# A nanobody against ribosomal protein bS6

The chemical problem at this site is how to cover an exposed β-sheet where greasy and charged side chains sit side by side. Aromatic and aliphatic patches offer packing, but the carboxylates among them are costly to bury without hydrogen-bond partners. The target is small ribosomal subunit protein bS6 from Chloroflexota, possibly just one domain of it.

Target sequence: MKQYELVIVISPEVDQENSDKIINNLSTLVNSNEGTIEDWDRWGMRKLAYPINKFREGNYASSLINIDPAKVTTIEGNIRSNEDILRHLLTTKD

Starting nanobody: DVQLVESGGGLVQPGGSLRLSCAASESIFRRRSMAWYRQGPGEQRELVAVITALGIVEYADSVKGRFTISRDNAKNMVYLLMSNLRPEDTAVYYCNRINYEPWGQGTQVTVSS

In silico complex, binder last:
């Protein structure tokens, strides 16, 4: 088990209901891979340093995760397959 | 006990520096992203800087390069070092956990013209 911080940027075209689904699905994925995930911090709309898929802004959210490093690939694969997640960063302080 | 106490504001000349401090209860602070916001006269409160639980930082474009956010997890403290201050930085500065409703009193920063 190792502690990670996940930051995601959700497309500005996604409404609140679908943003909540994205976040809940990620939490479920972490839990189903025997990890734990804290409540999400929803930072709100922020400008991007450079456009992603023509978007110049996105909705930032972050959470703290504890999970086996061997399961990280599964988590990141799911994130990359979701077109509504413009960017993610998964990092640790070891 | 839910409590946010901002301090360190004051009157400074343009180009000056200030260091703001925020004391937060553990229940607000622990394992959460903390942020500094500011609200100028007649303006909406705006996000100035964010620091995540593991220390990832983000800044508003208007303060990038001049402001530095930091945290002390052992003391439940958040800091904002402001340098090269400008008159447009004049505002009440608030710290809080992201999307938390109760706000502290804030601390006034005034950059003299």
């Amino acid at each position: 088990m190792k502690q990670y911080e996940l930051v995601i940027v959700i497309s500005p075209e996604v409404d609140q209901e679908n943003s909540d689904k994205i976040i809940n699905n990620l939490s479920t994925l972490v839990n189903s891979n025997e990890g734990t995930i804290e409540d999400w911090d929803r930072w709100g709309m922020r400008k991007l340093a450079y456009p992603i898929n023509k978007f110049r802004e996105g909705n930032y959210a972050s959470s703290l995760i504890n999970i086996d490093p061997a399961k990280v690939t599964t988590i990141e694969g799911n994130i990359r397959s979701n077109e509504d997640i413009l960017r993610h960063l998964l990092t640790t302080k070891d | 006990d839910v409590q946010l106490v901002e301090s360190g504001g004051g009157l400074v000349q343009p180009g000056g520096s200030l260091r703001l401090s925020c004391a937060a209860s553990e229940s607000i602070f622990r394992r959460r992203s903390m942020a500094w916001y500011r609200q100028g006269p007649g303006e909406q409160r705006e996000l100035v800087a964010v620091i995540t639980a593991l220390g990832i930082v983000e800044y508003a474009d208007s303060v990038k390069g001049r402001f530095t956010i930091s945290r002390d997890n052992a003391k439940n403290m958040v800091y904002l070092l402001m340098s090269n201050l400008r008159p447009e930085d004049t505002a009440v500065y608030y710290c809080n956990r992201i999307n938390y409703e109760p706000w502290g009193q804030g601390t006034q920063v005034t950059v003299s013209s």

Numbering runs sequentially along each chain, with no antibody scheme. All structures here are computed, and every change in binding is a prediction rather than a measurement.

At the start, the nanobody's CDR1 engages target Glu38 and Asp41, CDR2 lies across target Glu5, Trp43 and Leu64, and CDR3 meets the target loop from Asp41 to Trp43. Each round mutates the current lead, the best design so far, and is judged against it.

## CDR1 and CDR2 over the target's acidic residues

In round 1, Arg31Ile/Ala53Leu/Gly55Gln is expected to leave the complex about as strong as before. Binder position 31 gives up a salt bridge to target Glu38, and positions 31, 53 and 54 all stop packing against target Leu64. Leu53 keeps the backbone hydrogen bond to target Glu5, which Gln55, like the glycine, only grazes. New links from binder Arg32 to the target Asp39 backbone and from binder Glu58 to target Arg87 may offset the losses. The starting design remains the current lead.

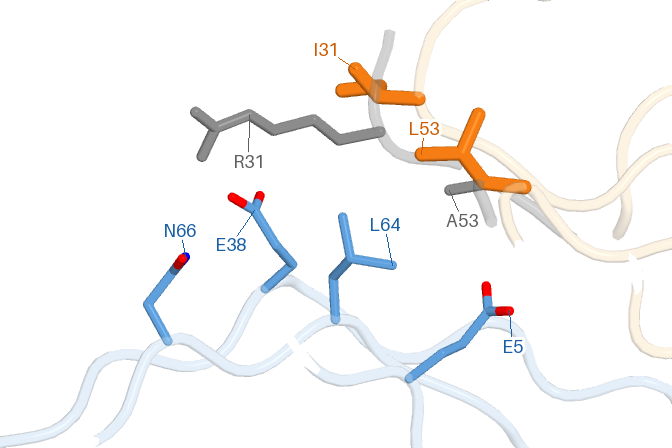
Ala53Leu and Arg31Ile near target Glu5, Glu38, Leu64 and Asn66, with old side chains in gray, new ones in orange and target residues in blue. These views use one predicted model apiece and draw its polar contacts as dashes; the text follows the consensus of the predictions, so the two can differ.

Round 2 tries Arg32Asp/Tyr59Phe, which underperforms the current lead in the prediction and is dropped. The variant cannot be placed reliably. Binder Arg32 forms a salt bridge with target Asp41, so an aspartate would trade attraction for repulsion. That seems the likelier cause, since binder Tyr59 bonds to target Arg46 through its backbone, which phenylalanine retains.

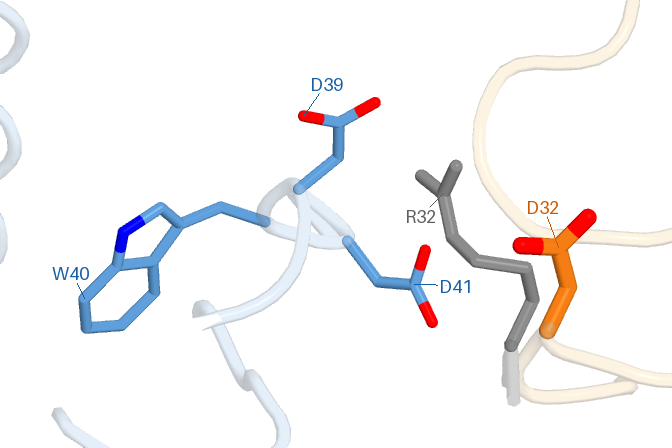
Arg32Asp beside target Asp39, Trp40 and Asp41.

In round 3, the predicted effect of Leu54Phe on binding is positive. The leucine packs against target Tyr4, Glu5 and Leu64. Phenylalanine keeps these and the backbone bond to Glu5, and also reaches target Gln3, Thr91, Thr92 and Lys93. A broad, flat ring apparently suits this patch, where it can lie against the carbon-rich parts of polar side chains. Phe54 joins the current lead.

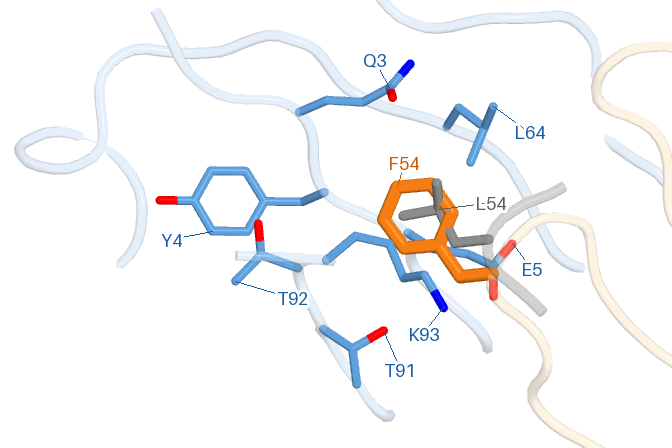
Leu54Phe among target Gln3, Tyr4, Glu5, Leu64, Thr91, Thr92 and Lys93.

Round 4's Thr52Ser/Ile56Val is expected to strengthen the complex, and both mutations are kept. Ser52 preserves the hydrogen bond to target Glu5 and the packing on target Trp43, while position 56 moves its contact from target Leu89 to Trp43. Binder Ser33 also gains packing and a hydrogen bond with Trp43. Removing a methyl group at each position may let the loops settle around the indole, though neither mutation is tested alone.

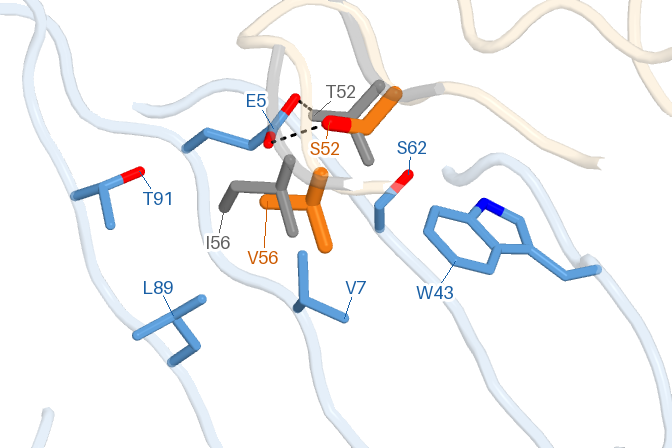
Thr52Ser and Ile56Val with target Glu5, Val7, Trp43, Ser62, Leu89 and Thr91.

The round 5 pair, Arg31Ile/Ser52Arg, ranks far below the current lead in predicted binding and is discarded. No dependable pose emerges to show what replaces the contacts of binder Arg31 with target Glu38 and Leu64. Ile31 is tolerated in round 1, so suspicion falls on Arg52. Its charge complements target Glu5, but it is probably too long for the space serine occupies beside target Trp43.

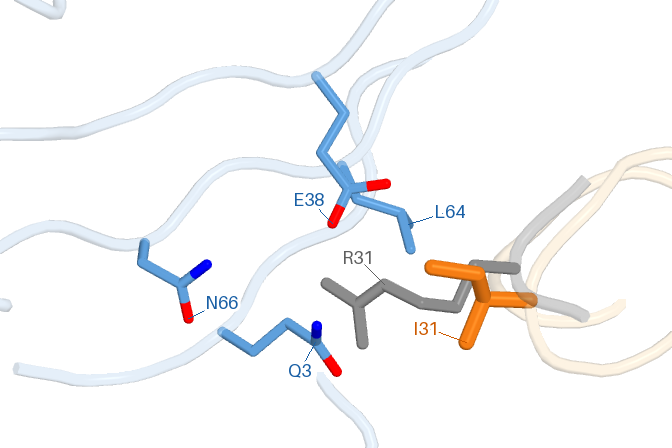
Arg31Ile, with the variant overlaid on the earlier design's pose, near target Gln3, Glu38, Leu64 and Asn66.

## The rim of the site and the sheet beneath it

For round 6, the computed effect of Arg31Gly/Tyr59Ala/Ile98Pro is favorable, and all three are carried forward. Gly31 loses the salt bridge to target Glu38, and Ala59 keeps the backbone bond to target Arg46. Pro98 only brushes target Arg42 and Trp43, where isoleucine packs against both and against Asp41. Binder Arg32 gains packing on that aspartate, but the contacts do not really explain the improvement. Proline might stiffen CDR3 in a useful shape.

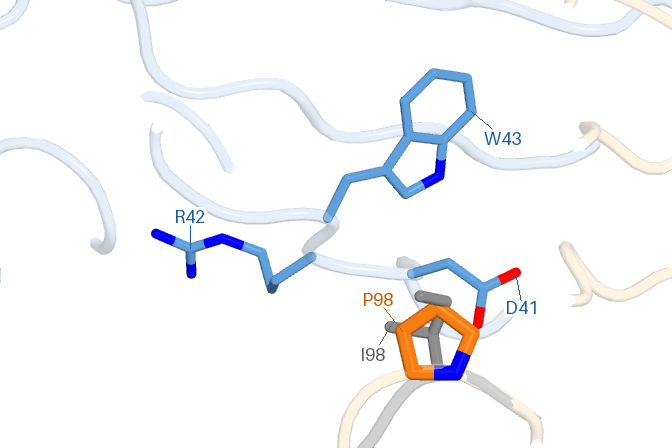
Ile98Pro next to target Asp41, Arg42 and Trp43.

Round 7 brings Phe54Leu/Ala59Tyr, which is expected to weaken the complex and is not kept. Leu54 still touches target Glu5, Leu64, Thr92 and Lys93 but loses Gln3, Tyr4 and Thr91. Position 59 makes the same backbone bond to target Arg46 either way. Together with round 3, this points to the missing ring, although the tyrosine may contribute.

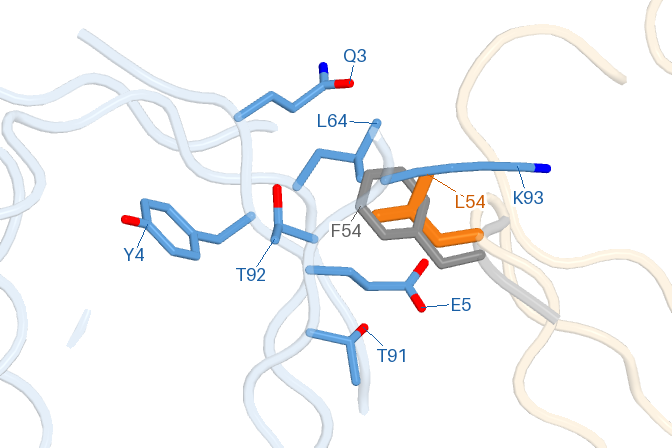
Phe54Leu against target Gln3, Tyr4, Glu5, Leu64, Thr91, Thr92 and Lys93.

In round 8, Ser33Glu falls far short of the current lead in the prediction and is set aside. Binder Ser33 nestles against target Asp41 and Trp43, hydrogen bonding to both and to target Ser62. The glutamate variant has no trustworthy pose. It plausibly pushes too much bulk into a tight spot while putting a negative charge next to Asp41.

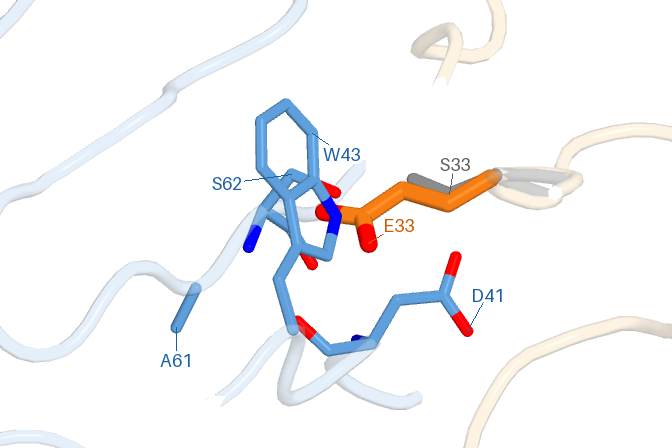
Ser33Glu, overlaid on the earlier design's pose, with target Asp41, Trp43, Ala61 and Ser62.

## CDR2 between Trp43 and the target's terminal strands

The modelled effect of round 9's Ser52Gly/Phe54Trp on binding is strongly negative, so the current lead stands. The binder's placement becomes uncertain. Glycine removes the hydroxyl that bonds to target Glu5, while tryptophan may overfill the patch between target Leu64 and Lys93. Either could be responsible.

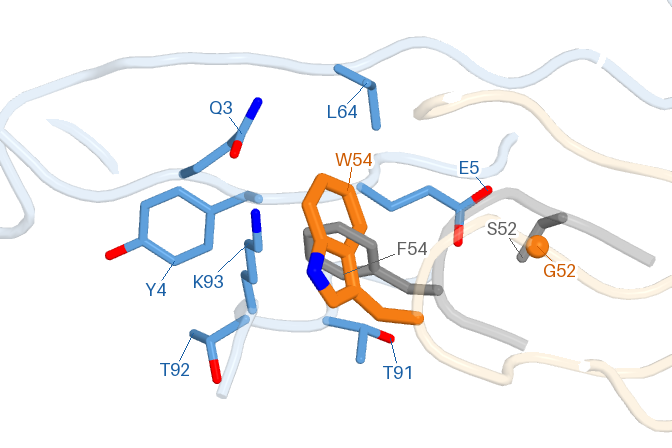
Phe54Trp and Ser52Gly with target Gln3, Tyr4, Glu5, Leu64, Thr91, Thr92 and Lys93.

Round 10's Phe54Leu/Glu58Asp is expected to give a weaker complex, and neither mutation stays. Leu54 again covers less, losing target Gln3, Tyr4, Thr91 and Lys93. Binder Glu58 packs on target Trp43 and Tyr60 and hydrogen bonds to the latter, whereas the shorter aspartate exchanges all that for a salt bridge with target Arg46. The new ion pair seemingly cannot repay the combined losses.

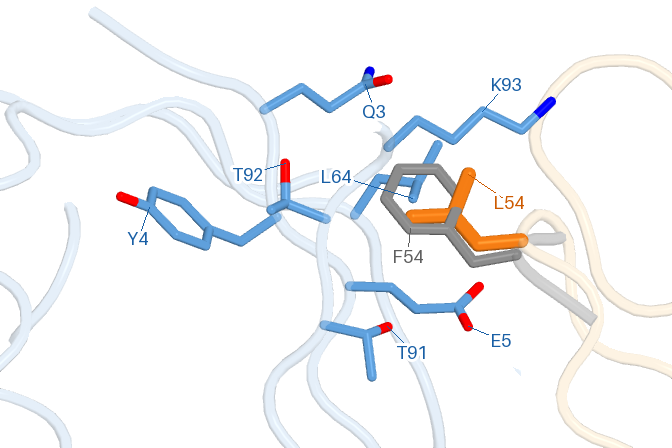
Phe54Leu shown with target Gln3, Tyr4, Glu5, Leu64, Thr91, Thr92 and Lys93.

In round 11, Ser52Gln trails the current lead by a wide predicted margin and is dropped. The serine's contacts with target Glu5 and Trp43 give way to no clear binding mode. Glutamine can donate hydrogen bonds too, so this lone mutation suggests that polarity is not enough: the donor probably has to sit on a short side chain.

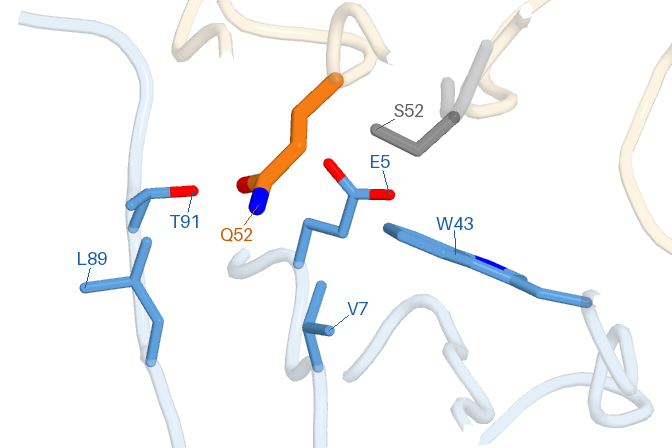
Ser52Gln near target Glu5, Val7, Trp43, Leu89 and Thr91.

For round 12, the predicted effect of Ser52Trp/Asn99Gly is sharply unfavorable, and the pair is discarded. Trp52 packs against target Val7, Trp43 and Leu89 but loses the Glu5 hydrogen bond, and Gly99 loses asparagine's bond to the target Arg42 backbone. The binder shifts: its Arg32 picks up target Glu38 and Asp39, and its Ser33 trades hydrogen bonds with target Asp41 for one with Glu5. The indole appears to find room only by displacing CDR1.

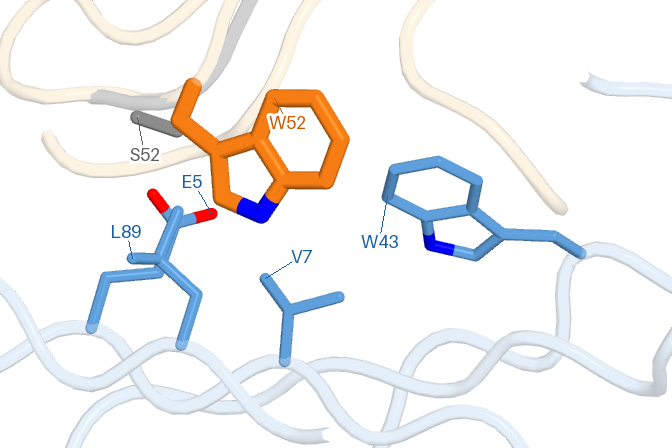
Ser52Trp with target Glu5, Val7, Trp43 and Leu89, the old binder superimposed on the new pose.

Round 13 tests Gly31Leu/Phe54Arg/Val56Ile, which is expected to weaken the complex considerably and is not adopted. Leu31 gains packing on target Leu64, and Ile56 on target Leu89. Arg54 hydrogen bonds to target Gln3 but gives up Tyr4, Thr91 and Thr92, and brings a positive charge close to target Lys93. That exchange may outweigh the added packing, though the three mutations cannot be separated.

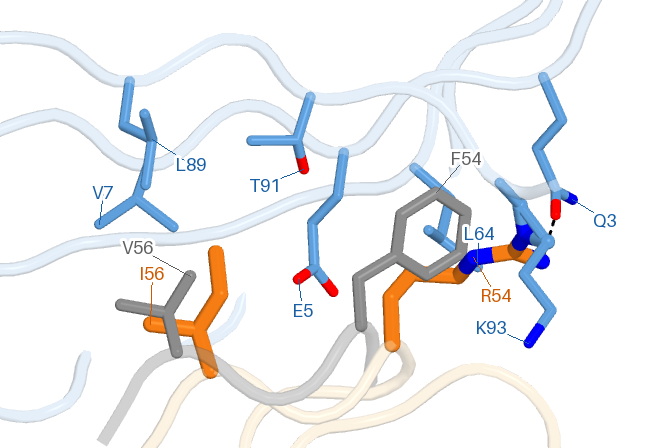
Phe54Arg and Val56Ile with target Gln3, Glu5, Val7, Leu64, Leu89, Thr91 and Lys93.

In round 14, Val56Pro ranks far behind the current lead in computed binding and is left out. The valine now only skims target Glu5, Val7, Trp43 and Leu89, and proline skims Glu5 alone. Such light contacts hardly account for so large a drop. Proline lacks an amide hydrogen and restricts the backbone, so it may distort the turn that presents binder Ser52 and Phe54.

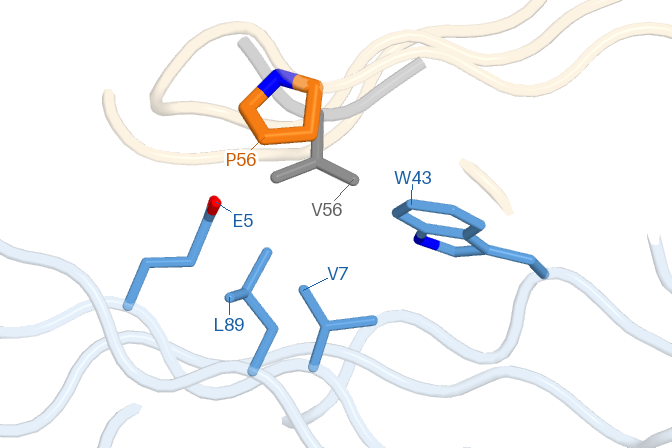
Val56Pro beside target Glu5, Val7, Trp43 and Leu89.

## Around target Asp41, Trp43 and Glu5

The predicted effect of round 15's Ser33Ala/Ala59Asp on binding is positive, and both enter the current lead. Ala33 keeps the backbone bond to target Asp41 and the packing on Asp41 and Trp43, while shedding the hydroxyl's bonds to those two and target Ser62. Asp59 loses the backbone bond to target Arg46 and has no lasting contact. Lost bonds do not explain a gain. Perhaps a methyl is cheaper to bury than a hydroxyl, or the aspartate benefits from the basic target loop nearby.

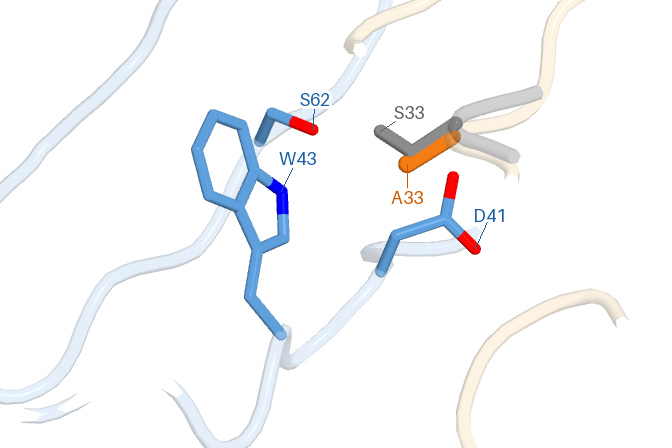
Ser33Ala against target Asp41, Trp43 and Ser62.

In round 16, Phe54Val/Val56Leu is expected to loosen the complex greatly, so it is passed over. No convincing pose is found. Valine is probably too short to span the ring's patch from target Gln3 to Lys93, and leucine may crowd target Trp43, against which binder Val56 packs in the current lead.

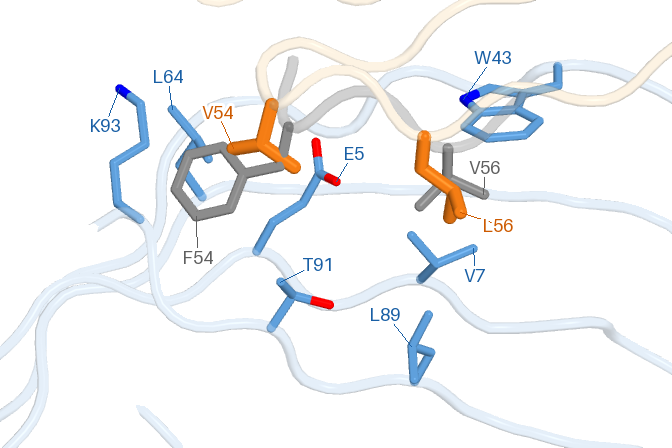
Phe54Val and Val56Leu with target Glu5, Val7, Trp43, Leu64, Leu89, Thr91 and Lys93.

Round 17's Arg32Thr/Glu58Asn underperforms the current lead heavily in the prediction and is dropped. Its position on the target is unresolved. Threonine cannot replace the salt bridge to target Asp41, and asparagine may lack glutamate's reach to target Trp43 and Tyr60. Two anchors are changed at once, so their shares are unknown.

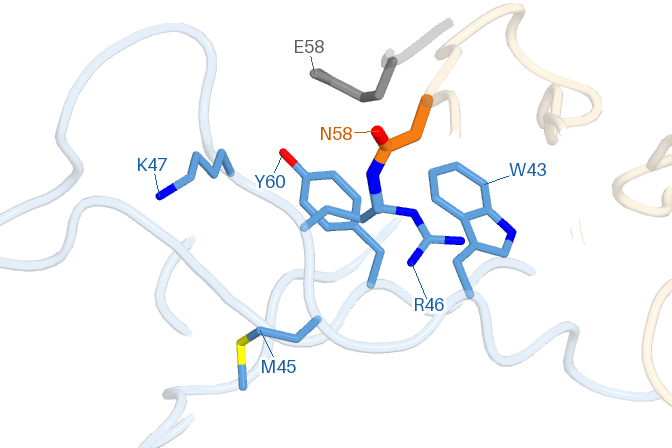
Glu58Asn near target Trp43, Met45, Arg46, Lys47 and Tyr60.

For round 18, the computed effect of Ser52Asn/Asp59Glu/Arg97Tyr is strongly negative, and the current lead is unchanged. There is no reliable pose to inspect. Binder Asp59 has no stable contact to lose, and binder Arg97 only grazes target Asp41, though its charge could still matter. Asn52 is the natural suspect, as even a small amide may crowd the gap between target Glu5 and Trp43.

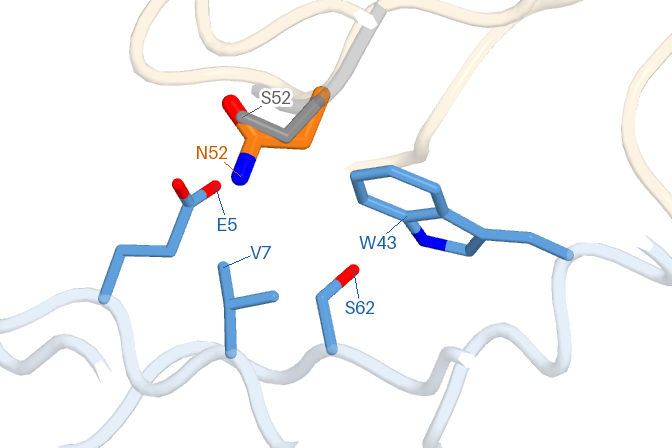
Ser52Asn, overlaid on the earlier design's pose, with target Glu5, Val7, Trp43 and Ser62.

In round 19, Arg32Ile/Phe54Leu/Val56Ile is expected to weaken the complex severely and is not kept. The variant cannot be docked with confidence. Leu54 and Ile56 coexist in the well-defined starting complex, which suggests that losing the salt bridge to target Asp41 is the main trouble, probably compounded by the missing ring.

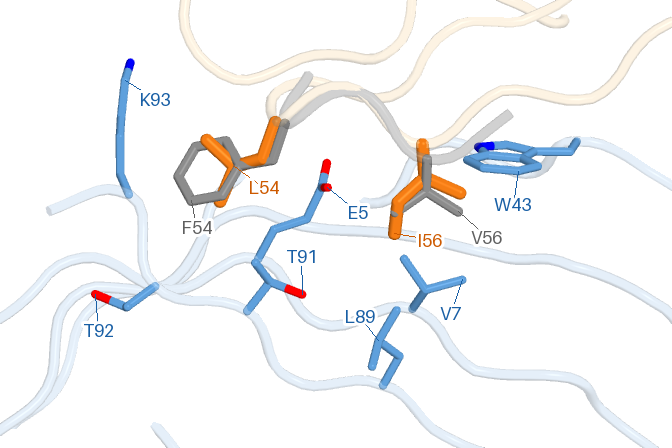
Phe54Leu and Val56Ile with target Glu5, Val7, Trp43, Leu89, Thr91, Thr92 and Lys93.

## The assembled interface

The best design overall comes from round 15 and carries Arg31Gly/Ser33Ala/Thr52Ser/Leu54Phe/Ile56Val/Tyr59Asp/Ile98Pro relative to the start. It is predicted to bind far better than the starting nanobody, with a confidently modelled interface.

Final sequence: DVQLVESGGGLVQPGGSLRLSCAASESIFRGRAMAWYRQGPGEQRELVAVISAFGVVEDADSVKGRFTISRDNAKNMVYLLMSNLRPEDTAVYYCNRPNYEPWGQGTQVTVSS

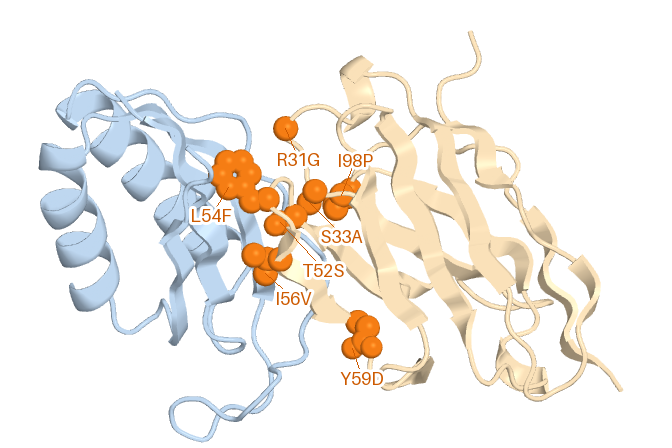
The final complex, with the target in pale blue, the binder in pale orange and side chains that differ from the start as orange spheres.

## What this target wants

The predictions favor phenylalanine at binder position 54, spread across the target's terminal strands and Leu64. It is the only gain traced to a single mutation. Beside it, the backbones of binder residues 53 and 54 and the hydroxyl of Ser52 satisfy target Glu5. Threonine also makes that bond at 52, but every variant with glycine or a larger residue there fares far worse.

Target Trp43 is the hub, surrounded by compact binder residues (Ala33, Val50, Ser52, Val56 and Pro98) and by Glu58, which also bonds to target Tyr60. Binder Arg32 pairs with target Asp41, and all its replacements, each made alongside other mutations, lose a defined pose. Binder Asn99 holds the target Arg42 backbone, and framework Asp61 forms a salt bridge with target Lys47. Positions 31 and 59 look more permissive.

The models argue against bulk at 52, glutamate at 33, proline at 56, and giving up Arg32 or Phe54. They favor a close fit around Trp43, with partners for Glu5 and Asp41, over simply adding hydrogen bonds or hydrophobic surface.